Designing a minibinder against a Pseudomonadota lysozyme

The target is a lysozyme from Pseudomonadota, possibly a single domain of the full protein. The binder has 92 residues.

Target sequence: MNYKKMTRIGFIAVHCSATPGTSVNIGASDIRQWHRKLGWRDIGYHYVIKRDGTVEKGRPDDMPGAHEPKINSQSIAVCLVGGSPPIGSPEQKKGLGENNYTSAQWASLKKLVTELHAKHPNAVVLGHRDVPGVRKACPSFDVKPWWAENKPQ

Starting binder: QRVNRERFRRQFVRNVDENYPGVDAEEALEFLEEYIYEMEEALEEGTITREEALERLLIFGALLLPPGGPIPDWLYELVARFAARSPSFLLQ

Predicted starting complex, target first:
């Protein structure tokens, strides 16, 4: 696939799939299929963390993402499978998120973001909802405080 | 079965047109129907359950709708209604 390589990574952006915690078999292949049917060249994220903690590759790390227009060309996007209340619940109908990630996902997220930040030490680690103008619950928890507590030092 | 699919299609297009004027409802429906076909194949192969297929249908349906937010009530209700009325909705 031909693409203009990213030359600088300013952000490590954490997303969720906005799926219920009970949707245990969703992975990169499902999300890639969804995104390709929407006309995208490939899955919009660089990494997907499944409910069991498995880390799957999405786009090559030097390929611009398709996850948030404002930062696509200067970010690595990590997607946690989950982040939605049960389908049909009052919370889901109100547009609320749910912090429902597994212990395995938290461990994988910490390891992966640490490795990515080591490669890109000037990158800001943030959540999708931290991007100016975004009105979503994604990724259903506050990434900046989480990173402050979990980054090495 | 055939009548239910036609009703599903009409109601989907109607809701998209009413709520998302920037979305080509017929094009969105074409993507959704292709996805339904693929889910039906996966069901026949036994690689997913019917409940998993319906859940993926809701997730994918919502991805066709900007701005990507929670699954809208009308989509949830549409899929649930047709799933309850037609056990073969996602079967050939």

The site on the target includes a helix bearing Asp30, Gln33, Trp34, Lys37 and Leu38, with loop residues Thr19, Ser23 and Asn25 nearby. It extends across Ile87, Gln92 and Lys93 toward Lys136. Every structure and every gain, loss or tie reported here is computed, not measured. Each design swaps binder residues in the parent sequence, the best so far, and is compared with it.

1. The first design combines Glu34Tyr and Phe60His. In helix 2, Glu34 forms a salt bridge with target Lys37, while Phe60 in helix 3 rests against target Trp34 and Lys37. The pair is predicted to diminish binding and is dropped. No reliable pose emerges. Losing the charge pair or making the aromatic contact more polar could each be responsible.

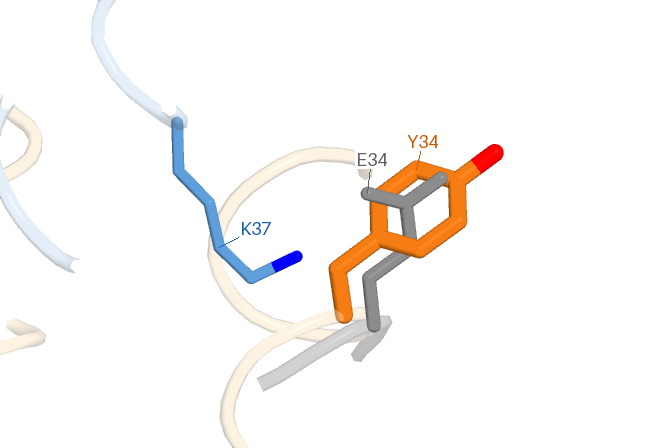
Glu34Tyr near target Lys37, with the variant overlaid on the earlier pose, the old side chain gray, the new one orange and target residues blue. Here and below, any dashes link polar atoms that lie close in one sampled model; a bond that most other predictions lack is treated as absent in the text.

2. Pro87Ser changes a helix 5 residue that has no lasting contact with the target. The design ranks about level with the parent sequence, which stays. Serine makes no steady contact either, so this position probably matters little to the interface.

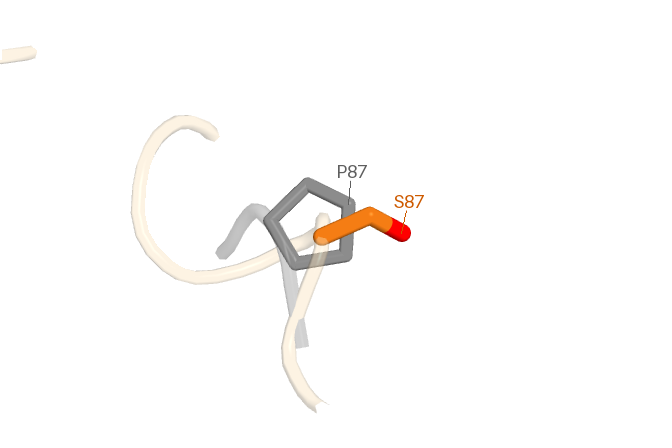
Pro87Ser, with no target residue near enough to draw.

3. Next come Glu34Asp and Tyr76Phe. Glu34 pairs with target Lys37, and Tyr76 in helix 4 lies against target Ile87 and Gly88. Predicted binding is essentially unchanged, and neither swap is kept. Asp34 only grazes Lys37, while Phe76 holds on to Ile87 alone. Unless the effects cancel, neither that salt bridge nor the tyrosine hydroxyl seems essential.

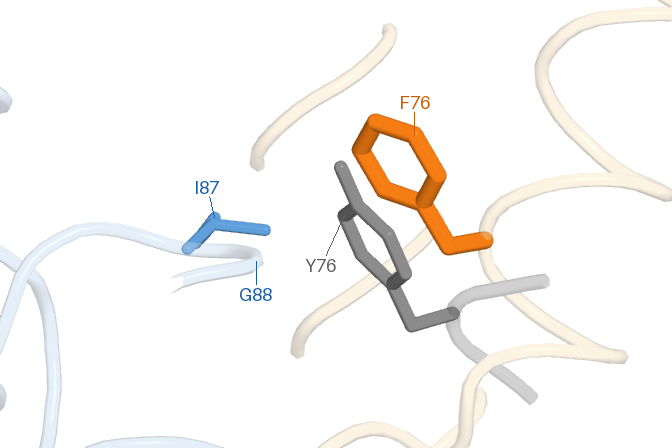
Tyr76Phe beside target Ile87 and Gly88.

4. Glu55Thr and Phe60Ala both fall in helix 3. Glu55 hydrogen-bonds to target Ser23 and also touches Pro20 and Ile87, while Phe60 covers target Trp34 and Lys37. This design ranks worse and is set aside. Its placement is uncertain. Both side chains shrink, plausibly sacrificing a hydrogen bond and nonpolar packing, but their effects cannot be separated.

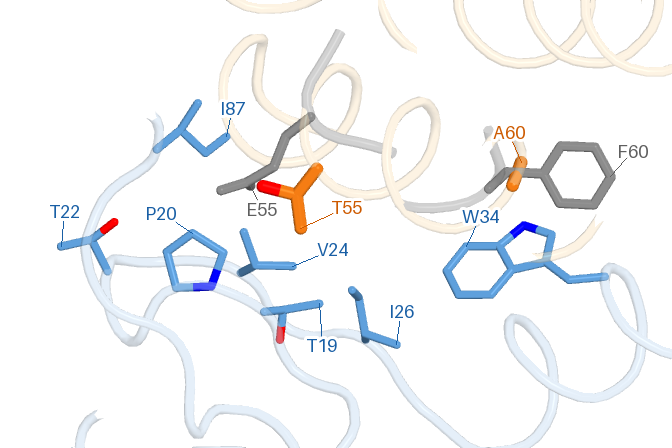
Glu55Thr and Phe60Ala among target residues including Thr19, Pro20, Trp34 and Ile87.

5. Leu63Tyr replaces a helix 3 leucine that leans on target Trp34. The swap is predicted to diminish binding, so leucine stays. The complex cannot be modelled with confidence. A longer, rigid side chain with a polar tip may fit poorly in this nonpolar spot.

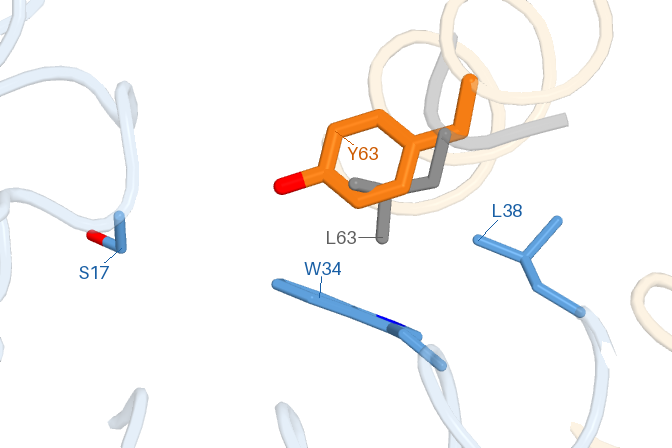
Leu63Tyr near target Ser17, Trp34 and Leu38.

6. This design pairs Asn4Ala in helix 1 with Pro66Glu in the loop after helix 3. Neither original residue touches the target consistently. It ranks better and becomes the parent sequence. The new residues also lack steady contacts, leaving the gain unexplained at the interface. Alanine may favor the helix, or glutamate may alter the loop's flexibility and charge.

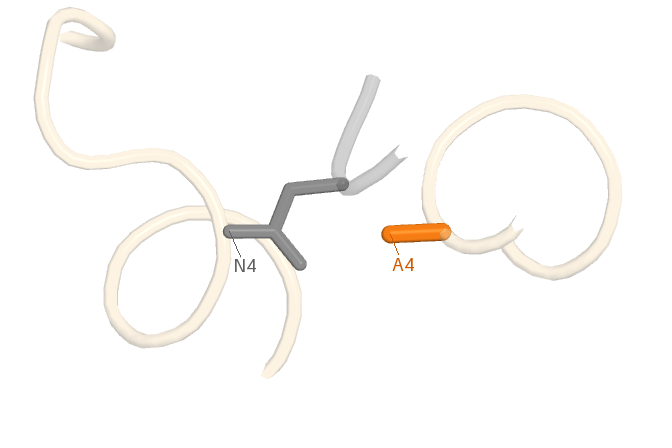
Asn4Ala, with no target residue close enough to show.

7. Glu38Gln alters a helix 2 residue that hydrogen-bonds to target Gln33 and forms a salt bridge with target Lys37. The result ranks worse, and glutamate is retained. There is no dependable pose to inspect. Because glutamine is nearly the same size but neutral, the negative charge is probably what matters here.

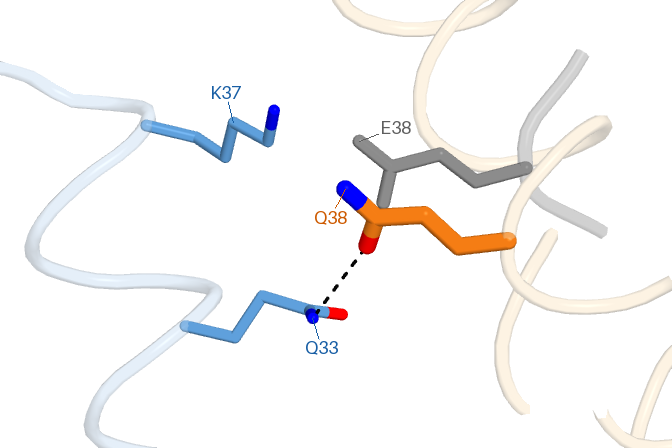
Glu38Gln beside target Gln33 and Lys37.

8. Tyr35Gln and Phe60Ile replace two aromatic residues that both contact target Trp34 and Lys37. Tyr35, in helix 2, also hydrogen-bonds to that tryptophan. Together the swaps are predicted to diminish binding sharply, and both are discarded. No trustworthy arrangement is found. Two broad rings likely cover the tryptophan and the lysine's hydrocarbon stem better than these replacements can.

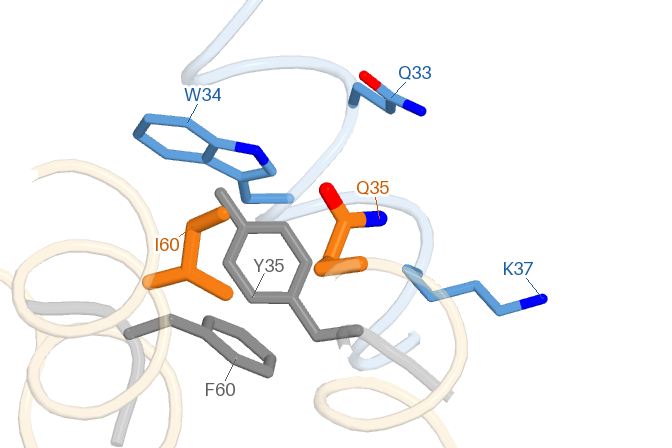
Tyr35Gln and Phe60Ile around target Gln33, Trp34 and Lys37.

9. Tyr35Phe and Phe60Leu are more conservative swaps of the same two residues that meet target Trp34 and Lys37. The design ranks far worse, leaving the parent sequence in place. Its pose is again unresolved. Keeping a ring at 35 and a nonpolar residue at 60 does not suffice, which suggests a need for the tyrosine hydroxyl, the ring at 60, or both.

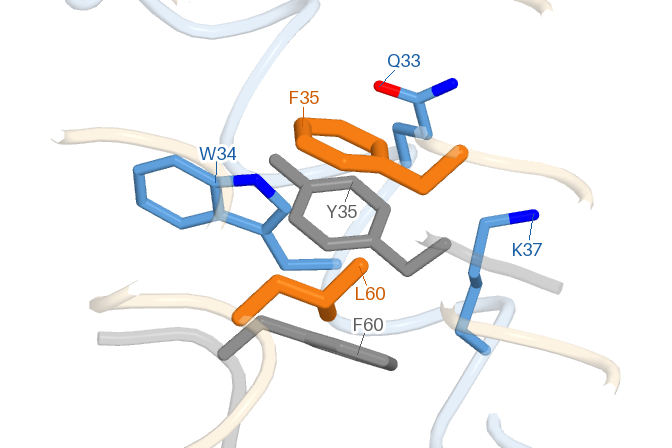
Tyr35Phe and Phe60Leu with target Gln33, Trp34 and Lys37.

10. Pro67Glu and Gly68Ile sit in the loop after helix 3. The backbone of Pro67 hydrogen-bonds to target Lys136, which Gly68 only brushes. The combination is predicted to diminish binding and is not carried forward. The model gives no firm placement. Glycine allows backbone angles that branched isoleucine resists, so the loop may be distorted, though losing proline could also contribute.

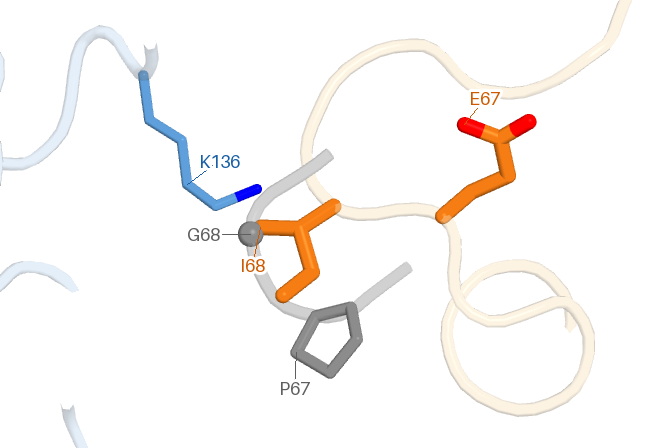
Gly68Ile and Pro67Glu near target Lys136.

11. Gln11Glu and Tyr76Glu introduce two acids. Gln11 in helix 1 has no regular target contact, and Tyr76 lies on target Ile87 and Gly88. This design is predicted to boost binding and takes over as the parent sequence. Glu76 still touches Ile87 and adds a salt bridge to target Lys93. Binder Pro70 now also meets Lys93, while Pro67 loses its backbone hydrogen bond to target Lys136. The new charge pair is a plausible cause, though Glu11 may help without making steady contact.

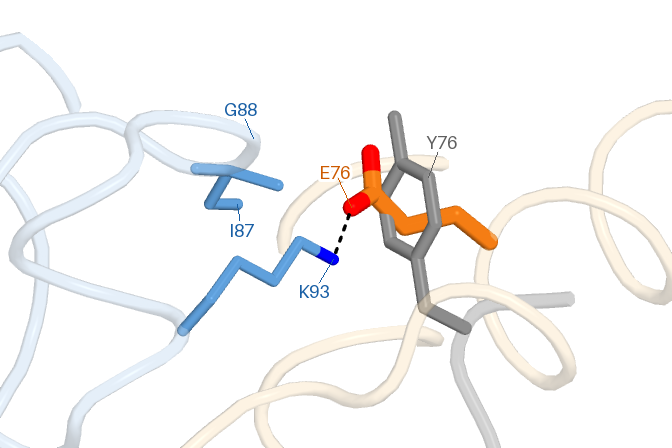
Tyr76Glu beside target Ile87, Gly88 and Lys93.

12. Phe31Ala removes a helix 2 ring that by now only skims target Lys37. The design ranks far better, and the swap is kept. Ala31 makes equally slight contact, so the contacts do not explain the gain. Removing an underused bulky group may let the neighboring residues settle, and alanine suits a helix.

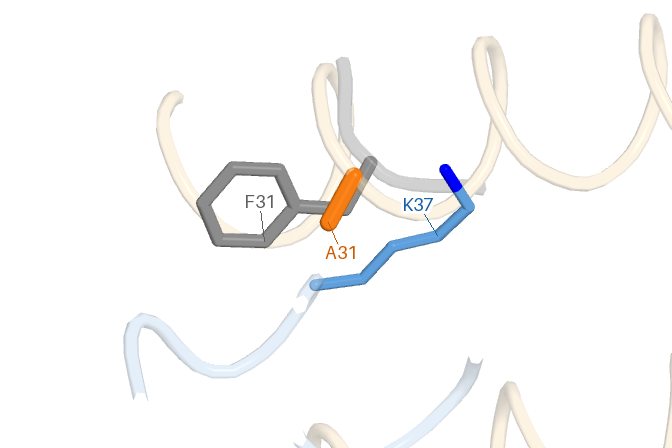
Phe31Ala near target Lys37.

13. Ala31Glu puts an acid where alanine scarcely reaches target Lys37. It ranks worse, so alanine remains. Glu31 lies against the lysine but forms no salt bridge. With both phenylalanine and glutamate behind alanine, this position appears to prefer a small side chain over extra contact.

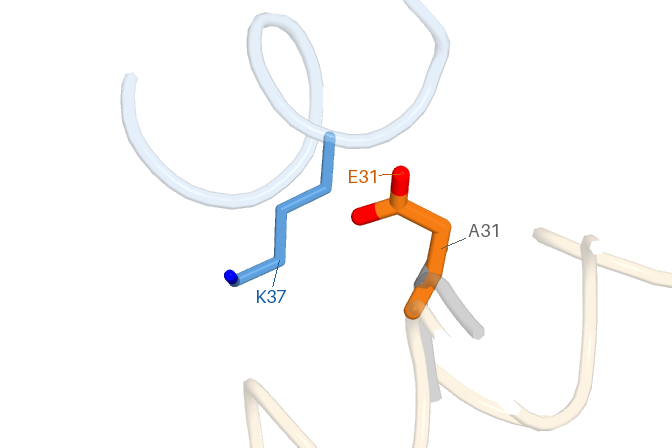
Ala31Glu next to target Lys37.

14. Leu54Glu changes a helix 3 residue with no persistent target contact. The predicted effect on binding is neutral, and leucine is left in place. Glu54 finds no steady partner either, suggesting that added negative charge is not useful everywhere.

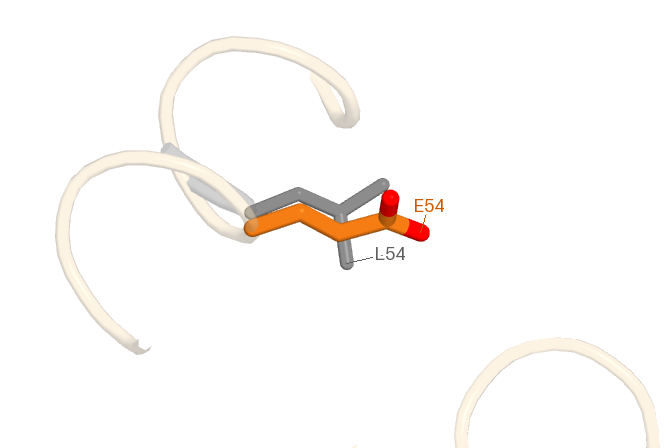
Leu54Glu, with no target residue within drawing range.

15. Glu38Asp is combined with Pro67Glu. Glu38 engages target Gln33 and Lys37, while Pro67 now hardly touches target Lys136. The pair is predicted to boost binding, and both swaps are adopted. Asp38 preserves the hydrogen bond and salt bridge, consistent with charge mattering more than length. Glu67 gains a salt bridge to Lys136, a likely contributor, although neither swap is tested alone. This also points toward Gly68Ile as the liability in design 10, though the parent sequence has since changed.

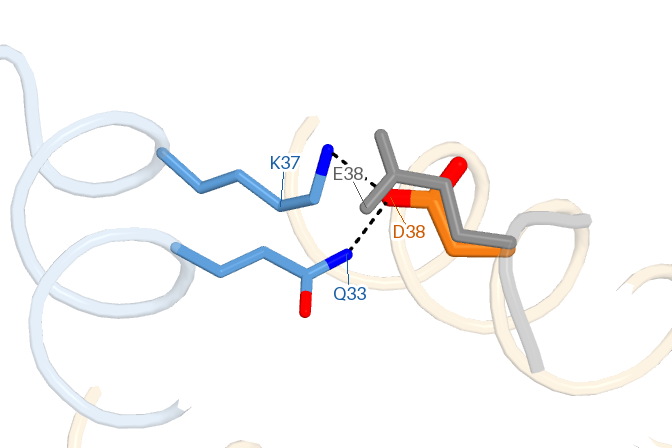
Glu38Asp beside target Gln33 and Lys37.

Design 15 is the best overall. It ranks far better than the start, has a confidently predicted interface, and carries Asn4Ala, Gln11Glu, Phe31Ala, Glu38Asp, Pro66Glu, Pro67Glu and Tyr76Glu.

Final binder: QRVARERFRREFVRNVDENYPGVDAEEALEALEEYIYDMEEALEEGTITREEALERLLIFGALLLEEGGPIPDWLEELVARFAARSPSFLLQ

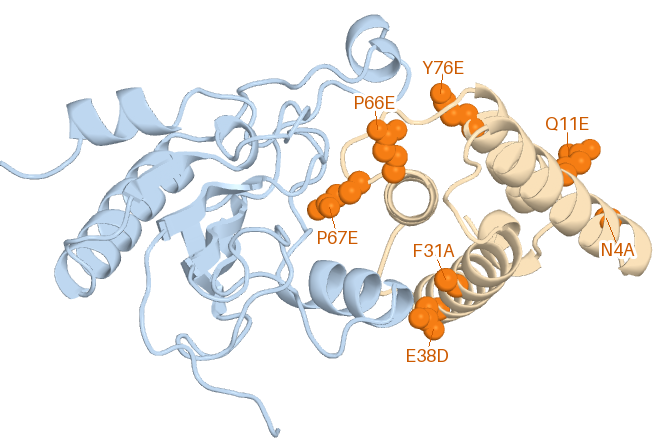
The whole final complex, with the target pale blue, the binder pale orange and side chains changed from the start shown as orange spheres.

The predictions favor a nonpolar center around target Trp34, Lys37 and Leu38, supplied by binder Tyr35, Ile59, Phe60 and Leu63. Tyr35 and Phe60 look worth preserving, although neither is swapped alone. Binder Leu58 and Ile71 add nonpolar contact with target Ile87.

Around this center, the predictions favor acids that reach the target's lysines: Asp38 for Lys37, Glu67 for Lys136, and Asp73 and Glu76 for Lys93. The modelled interface also pairs binder Arg56 with target Asp30 and has hydrogen bonds from binder Glu52 and Glu55 to target Asn25 and Ser23. On this evidence, keep binder position 31 small and probably retain glycine at 68. Avoid neutralizing position 38, placing tyrosine at 63, or stripping the aromatic pair that covers the target's tryptophan.